Side-chain swaps in an antibody against the XerS core-binding domain

The target is the core-binding domain of the tyrosine recombinase XerS from Lactococcus lactis subsp. cremoris: VMPPYVLEYYQSKLTIPYSLNTLYEYLKEYERFFSWLVDSGVADVDKITDVSLSVLENLTKRDLESFILYLRERPRLNTHSTRYGVSQTTINRTLSALSSLYKYLT

The starting antibody Fv, numbered sequentially along each chain (H: heavy, L: light, target residues unprefixed), is: VH: QITLKESGPTLVKPTQTLTLTCTVSGFDVAVDFENWIRQPPGKALEWLGVIYIFDLTDYNAAFMSRLTITKDNSKNQVVLTMNNMDPVDTATYYCARDAGDDGGAYFAYWGQGTLVTVSS VL: DIQMTQSPSSLSASVGDRVTITCKASQDIDNDLAWYQQKPGKAPKLLIYDASTRATGVPDRFSGSGYGTDFTFTISSLQPEDIATYFCQQYDALPFTFGQGTKLEIK

Predicted structure:
Amino acid sequence: VMPPYVLEYYQSKLTIPYSLNTLYEYLKEYERFFSWLVDSGVADVDKITDVSLSVLENLTKRDLESFILYLRERPRLNTHSTRYGVSQTTINRTLSALSSLYKYLT
Amino acid sequence: QITLKESGPTLVKPTQTLTLTCTVSGFDVAVDFENWIRQPPGKALEWLGVIYIFDLTDYNAAFMSRLTITKDNSKNQVVLTMNNMDPVDTATYYCARDAGDDGGAYFAYWGQGTLVTVSS
Amino acid sequence: DIQMTQSPSSLSASVGDRVTITCKASQDIDNDLAWYQQKPGKAPKLLIYDASTRATGVPDRFSGSGYGTDFTFTISSLQPEDIATYFCQQYDALPFTFGQGTKLEIK
Repeated sequence: VMPPYVLEYYQSKLTIPYSLNTLYEYLKEYERFFSWLVDSGVADVDKITDVSLSVLENLTKRDLESFILYLRERPRLNTHSTRYGVSQTTINRTLSALSSLYKYLT
Repeated sequence: QITLKESGPTLVKPTQTLTLTCTVSGFDVAVDFENWIRQPPGKALEWLGVIYIFDLTDYNAAFMSRLTITKDNSKNQVVLTMNNMDPVDTATYYCARDAGDDGGAYFAYWGQGTLVTVSS
Repeated sequence: DIQMTQSPSSLSASVGDRVTITCKASQDIDNDLAWYQQKPGKAPKLLIYDASTRATGVPDRFSGSGYGTDFTFTISSLQPEDIATYFCQQYDALPFTFGQGTKLEIK
């Protein structure tokens, strides 16, 4: 379950020629991002549903750099790879999802 | 629809700073990812860096000590600054936008490119 | 940095021929690979992404395949307008890197 403004964003995207698969992947990226906001203390709340718009408005470049670092340090799920961290494609998808959300909110 | 165009000087002396501007139409640079890529004459393309939202950047480590990419949202422009130019930096410089809503950094949109010659 | 090695460096073929170009990555890049066409004095044009997906408007004679480290680009029936240099590019890890190119000429 996501903050109300993310649900509003999602509903707005259902009306345009967007891949439903892309939109679904973006929701996964938002869940990860909002979970990090809560877990890191950047959002001083207990649940992701309680993250206010003001948290997003006040987010700094340094905060986002910390989130990207967190993503780069996560282990890959497919263990046949000797690569550490998530692929650059995953980082870019996360950033694309955030860019789309911020464009909607502003 | 979406277009990119590089502008700036075509001749630079060694040690000088290069400033190139990418002017974007049909998309808002504030929320877009813009890349700089160069091609020395007769050689492979070299990715230089990218600028994301919140002015986050990633740079090719080979250039990062002298490279800065910034946005001017009011003019819908992305600016490359590269210090301490050397004749080996002679290349055609492109700005490029990835097509990847899916996160892939494959470049569907390119500017026409601008040749920058560095000579003493 | 991930090295992208193309083969061959140049190729001469007749109209109608099947043309194959290979690209090898120095490490596993999954399917994070694109192919470009570049004509003299022009910017690259995206042909293939995700190793095998044709970009919008790209003719069916262009195709790609591969996963991991070994990738193949094919033109099923060469046309006169296909004279160009072709490059692969990986986007699995920074810095993004390009193959040195294959120059394709018509006999």

Every structure and binding outcome here is a computed prediction rather than a measurement.

Trial 1 examines D to V at position H:102 and N to D at L:31 in the starting design, our first template. Predicted binding is essentially unaffected. The valine rests against T22 and R93, where the aspartate only grazes the target, and L:31 makes no lasting contact either way. The template stays.

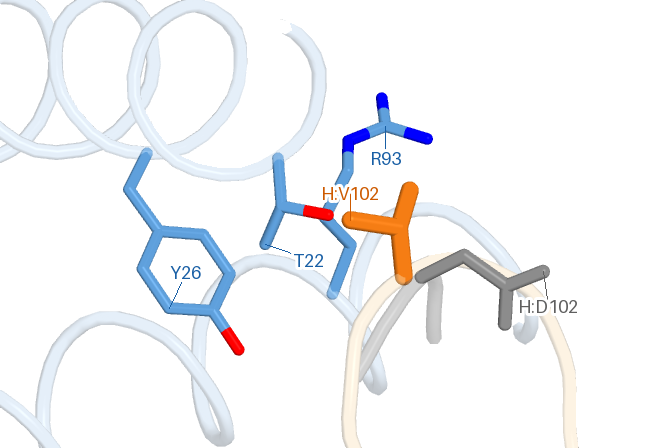
D to V at H:102 near T22, Y26 and R93, with the old side chain gray, the new one orange and target residues blue. The close-ups each come from a single predicted structure, whose polar contacts are dashed; the discussion ignores those that don't recur across predictions.

Bearing F to H at H:33 and F to A at L:96, the binder in trial 2 is predicted to bind with about the same strength. Histidine keeps the contacts with L95 and S96 and adds a hydrogen bond to N92, while alanine no longer reaches Q88. A gain and a loss may cancel, and neither swap is kept.

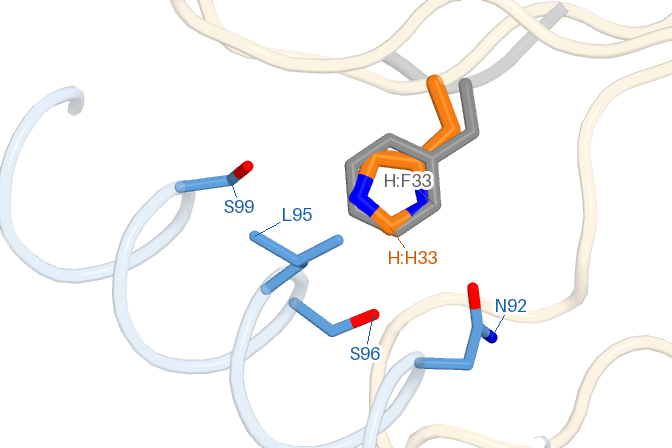
F to H at H:33, with N92, L95, S96 and S99.

Trial 3 swaps F to P at H:54 and D to G at H:101; the modelled binder now binds less readily. Glycine preserves the backbone hydrogen bond to Y26, but proline gives up the phenyl ring's packing against L59, T60, L64 and Y102. Leaving this largely hydrophobic patch is the likelier cost.

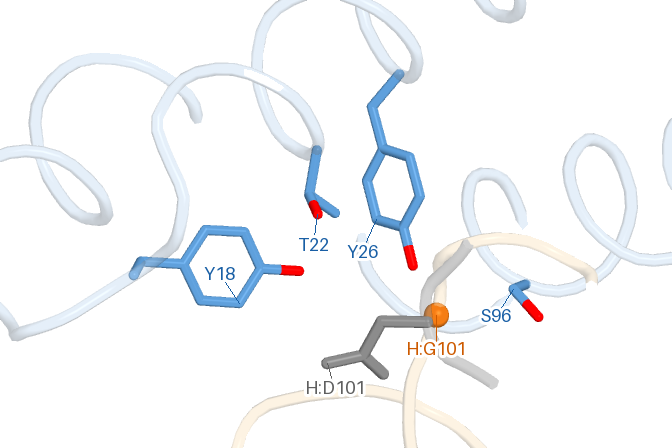
D to G at H:101, with Y18, T22, Y26 and S96.

Trial 4 examines V to D at H:31 and A to S at H:99. Predicted binding is slightly enhanced, and this design becomes the template. Aspartate retains the backbone hydrogen bond to S99 but drops valine's packing on K103, and H:99 has no stable contact before or after. Attraction to the positive K103 may help, though the contacts do not explain the gain.

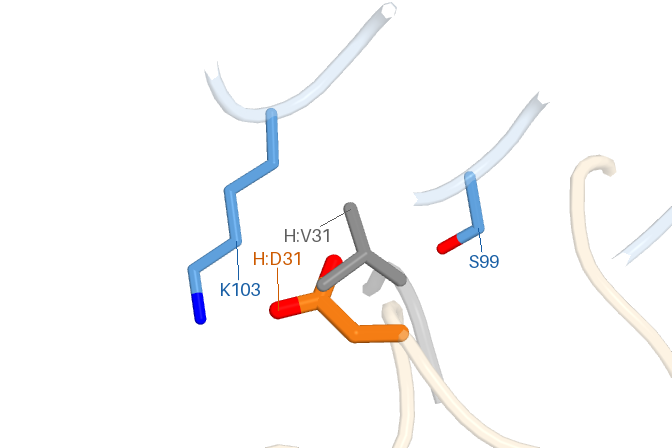
V to D at H:31, with S99 and K103.

Carrying G to N at H:104 and D to L at L:28, the binder in trial 5 has much the same computed affinity. Either residue at H:104 only brushes T89, and L:28 loses a marginal contact with the target's H80. Neither side chain seems to contribute much, and the template stands.

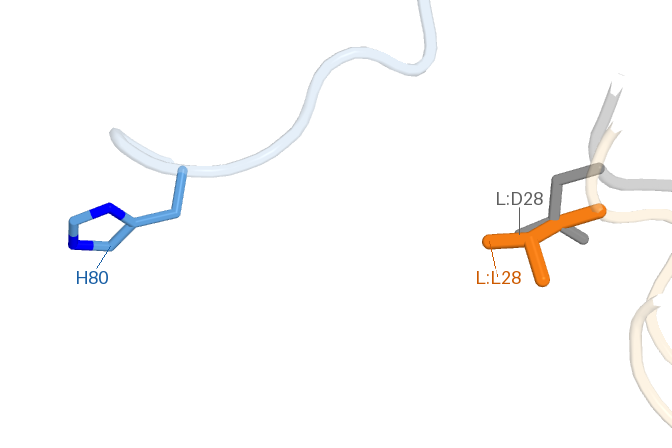
D to L at L:28, with the target's H80.

Trial 6 swaps D to V at H:31 and L to G at L:94; the binder is now expected to bind less readily. Valine regains its packing on K103, but glycine lacks the side chain that lies against Q88, and the salt bridge from H:D58 to R72 disappears. Either swap could be responsible.

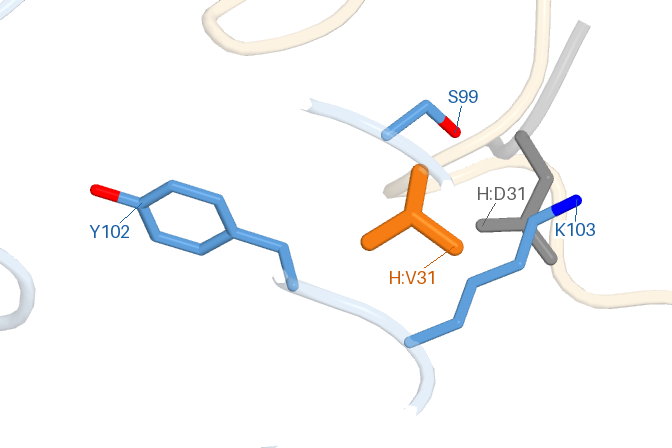
D to V at H:31, with S99, Y102 and K103.

Trial 7 tests F to S at H:33, D to K at H:58 and A to N at L:93. Predicted binding is greatly diminished. Serine loses the ring's contact with L95, and lysine replaces a salt bridge to R72 with a positive charge beside it. Position L:93 skims Q88 as before, so repulsion and lost packing are the likely causes.

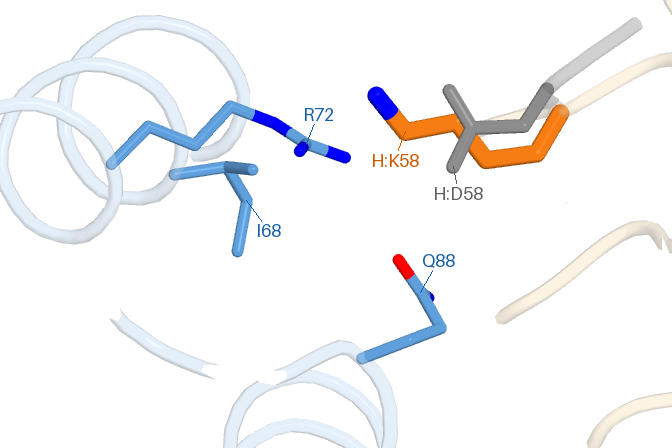
D to K at H:58, with I68, R72 and Q88.

With D to V at H:31 and G to E at H:103, the binder in trial 8 is predicted to bind less strongly. Valine again meets K103, while glutamate loses glycine's backbone hydrogen bond to N92. Together with trials 4 and 6, this suggests that aspartate suits H:31 better than valine, although no trial isolates that swap.

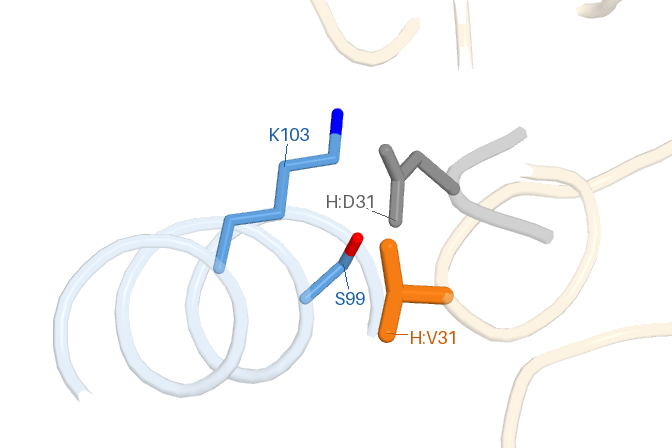
D to V at H:31, with S99 and K103.

Trial 9 swaps F to H at H:33, I to V at H:53 and D to V at H:102; the modelled binder now binds more readily and becomes the template. Histidine still lies against L95, and also packs on N92 and hydrogen-bonds to its backbone and to S96. A polar ring seems suited to this partly polar helix face. The shorter H:V53 keeps L95 and S99 but releases L98, which H:F54 picks up, and H:V102 has no lasting contact. Since trial 2 includes the same histidine without a gain, its benefit may depend on the smaller residue at H:53.

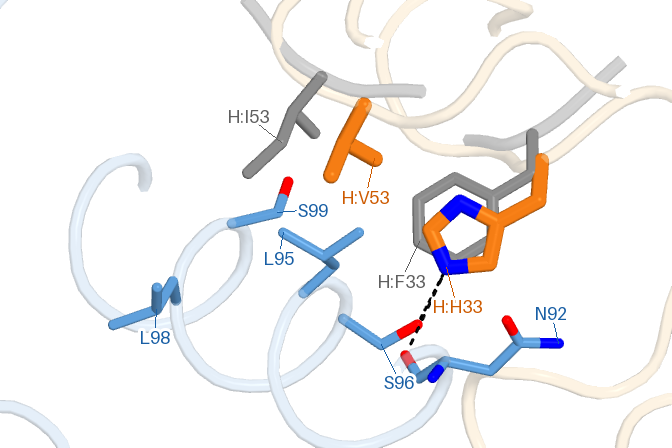
F to H at H:33 and I to V at H:53, with N92, L95, S96, L98 and S99.

Trial 10 examines V to Y at H:53 and A to K at L:93. Computed binding is diminished. Tyrosine gains a hydrogen bond to S96 while H:H33 loses its bonds to S96 and N92, as if crowded aside. Lysine bonds to the backbone of Y84 and G85 but brings its charge near the positive R76, another possible cost.

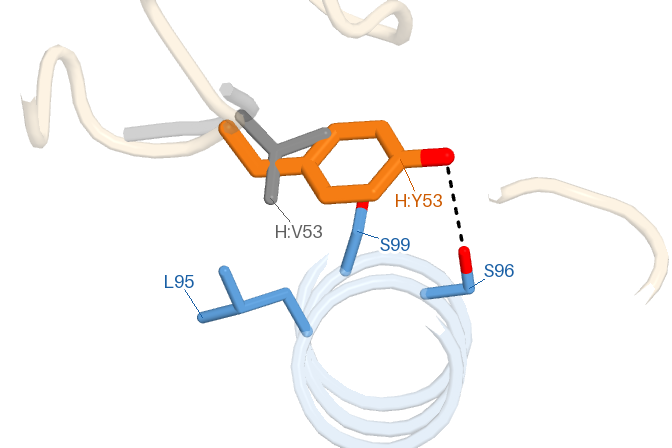
V to Y at H:53, with L95, S96 and S99.

Bearing Q to Y at L:27 and D to S at L:32, the binder in trial 11 keeps about the same predicted strength. Both positions touch the target only lightly, before and after. The salt bridge from L:D92 to R83 is lost, apparently at little cost. The template is unchanged.

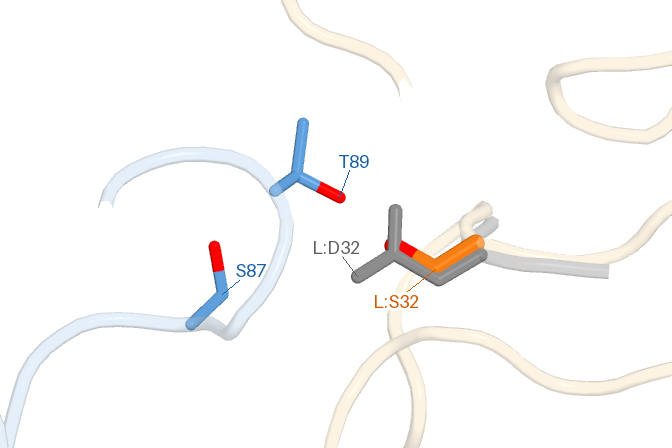
D to S at L:32, with S87 and T89.

Trial 12 swaps V to I at H:53 and S to A at H:99; the binder is now expected to bind less readily. Isoleucine touches L95 and S99 just as valine does, and H:99 still has no stable contact. However, H:H33 again loses its hydrogen bonds to N92 and S96, suggesting that even one extra carbon at H:53 disturbs it.

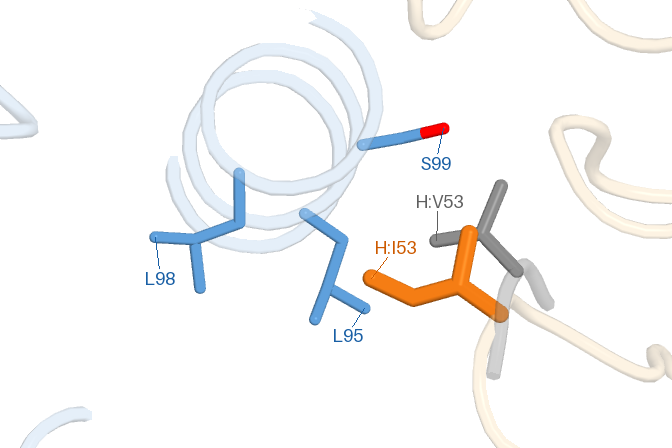
V to I at H:53, with L95, L98 and S99.

Trial 13 tests G to E at H:100 and A to I at L:93. Predicted binding is slightly enhanced, and both swaps enter the template. Neither new residue holds a contact with the target. Backbone hydrogen bonds from H:100 and H:101 to S96 disappear, while H:A105 settles against Q88. The loop may shift, but these contacts leave the gain unexplained.

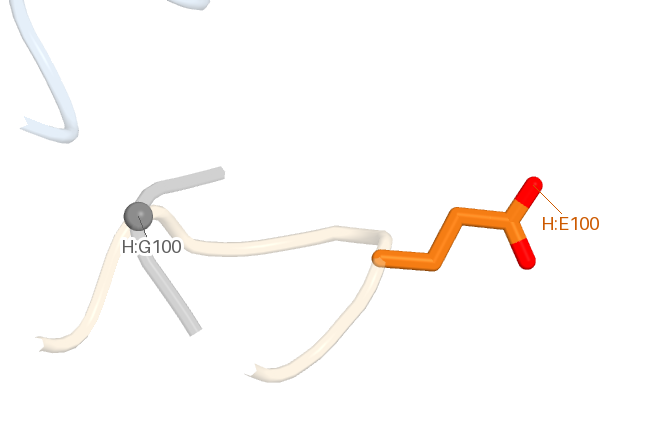
G to E at H:100, with the old binder overlaid on the new pose and no target residue near enough to draw.

Carrying D to E at H:58 and G to E at H:103, the binder in trial 14 shows little change in computed affinity. The longer acid at H:58 still pairs with R72. H:E103 approaches the similarly negative E25, while the adjoining backbone trades hydrogen bonding with N92 for bonding with T89. Neither swap is kept.

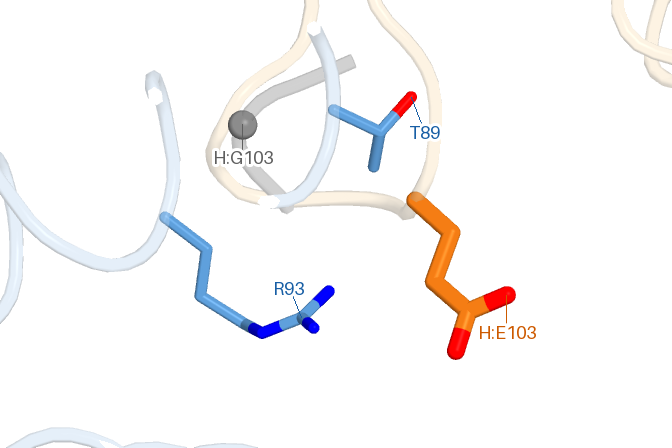
G to E at H:103, with T89 and R93 and the old binder overlaid on the new pose.

Trial 15 swaps D to Q at H:31 and D to E at L:28; the modelled binder binds about as before, and the template stays. H:D31 by now forms a salt bridge with K103, which glutamine replaces with packing on K103 and a hydrogen bond to S99. L:E28 engages R83 more closely. Either a neutral polar residue serves at H:31, or the light-chain swap compensates.

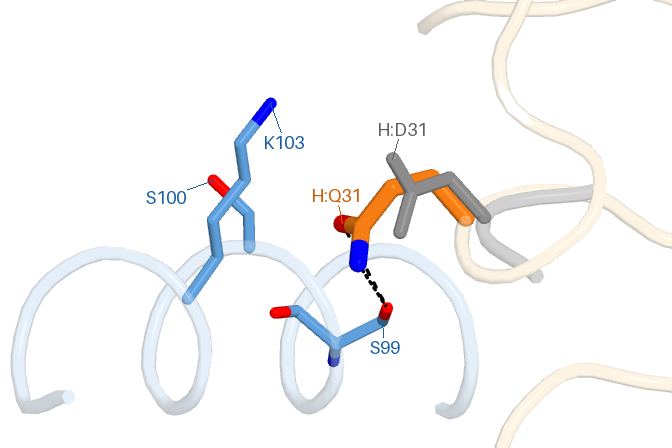
D to Q at H:31, with S99, S100 and K103.

Trial 16 examines H to Q at H:33 and D to E at H:58. Predicted binding is diminished. Glutamine hydrogen-bonds to N92 but lacks histidine's contacts with L95 and S96. The salt bridge to R72 survives, as in trial 14, so losing the ring is the more probable cause.

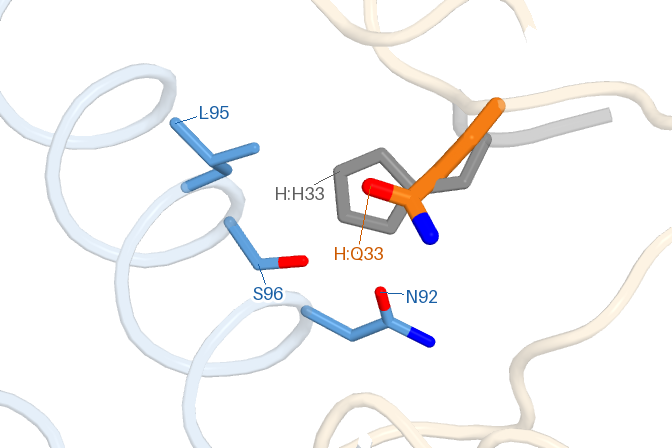
H to Q at H:33, with N92, L95 and S96.

With V to I at H:53 and D to E at H:58, the binder in trial 17 is predicted to bind far less strongly. R72 stays paired, but isoleucine meets L98 instead of L95, H:H33 shifts its hydrogen bond from the backbone of N92 to that of L95, and H:D31 loses its salt bridge to K103. As in trial 12, isoleucine appears to unsettle its neighbours, and the longer acid may add to the cost.

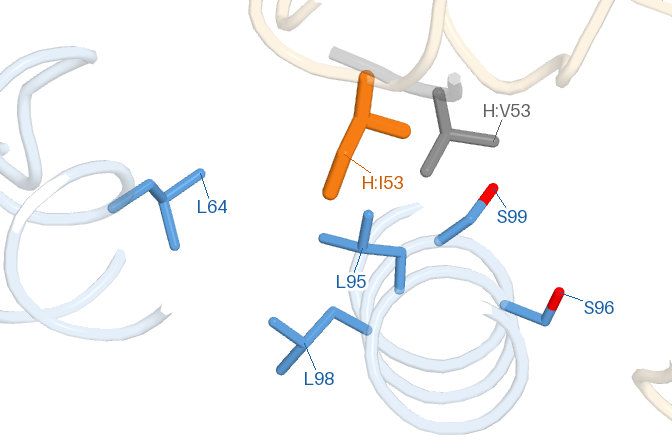
V to I at H:53, with L64, L95, S96, L98 and S99.

Trial 18 swaps Y to W at H:52 and D to W at L:30; the modelled binder now binds far less readily. H:W52 keeps L95 but hydrogen-bonds to N92 instead of Q88, and H:H33 loses its packing on L95. L:W30 exchanges the salt bridge to R83 for contacts with R76, T79 and S87. Either bulky ring may disrupt more than it adds.

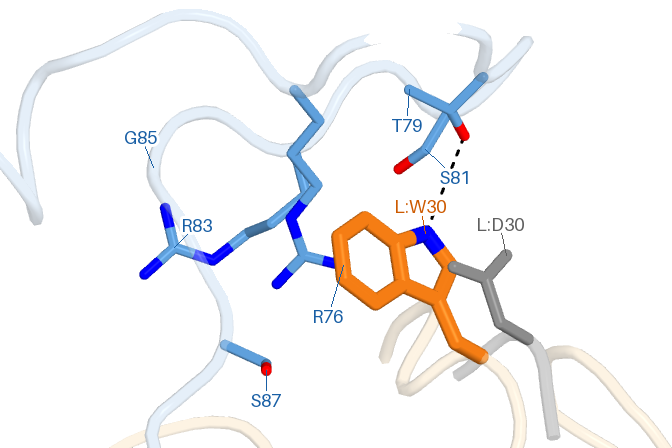
D to W at L:30, with R76, T79, R83 and S87.

The best design is the template from trial 13, predicted to bind far better than the start. It carries V to D at H:31, F to H at H:33, I to V at H:53, A to S at H:99, G to E at H:100, D to V at H:102 and A to I at L:93.

Its sequence is: VH: QITLKESGPTLVKPTQTLTLTCTVSGFDVADDHENWIRQPPGKALEWLGVIYVFDLTDYNAAFMSRLTITKDNSKNQVVLTMNNMDPVDTATYYCARDSEDVGGAYFAYWGQGTLVTVSS VL: DIQMTQSPSSLSASVGDRVTITCKASQDIDNDLAWYQQKPGKAPKLLIYDASTRATGVPDRFSGSGYGTDFTFTISSLQPEDIATYFCQQYDILPFTFGQGTKLEIK

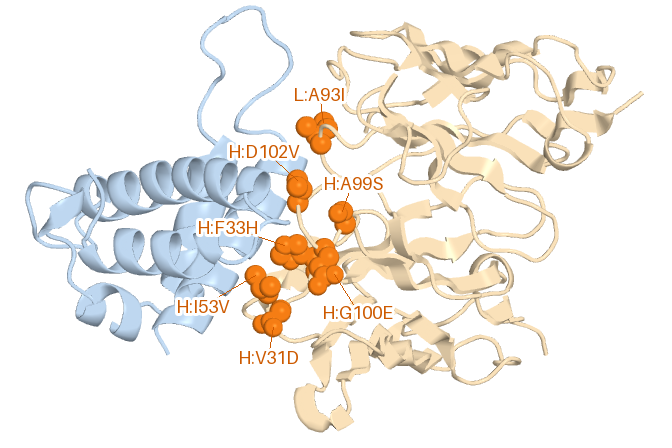
The final complex, with the target pale blue, the binder pale orange and side chains that differ from the start as orange spheres.

Against this target, the predictions favor a close fit along the helix from Q88 to K103. At its centre, they prefer histidine at H:33, hydrogen-bonding to N92 and S96, together with a compact valine at H:53. An aromatic H:F54 covers L64, L98, S99 and Y102, and a hydrophobic H:L56 lies across K61, E65 and L95. Q88 takes a hydrogen bond from H:Y52 and nonpolar packing from H:A105, L:L94 and L:F96.

Around this core, the predictions favor acids facing the target's basic residues: H:D58 with R72, L:D30 with R83 and H:D31 with K103, where glutamine may also serve. They disfavor larger residues at H:53 alongside the histidine, loss of the ring at H:33 or H:54, lysines near R72 or R76, and the tryptophan pair at H:52 and L:30. Because every trial combines swaps, each single-position preference remains an inference.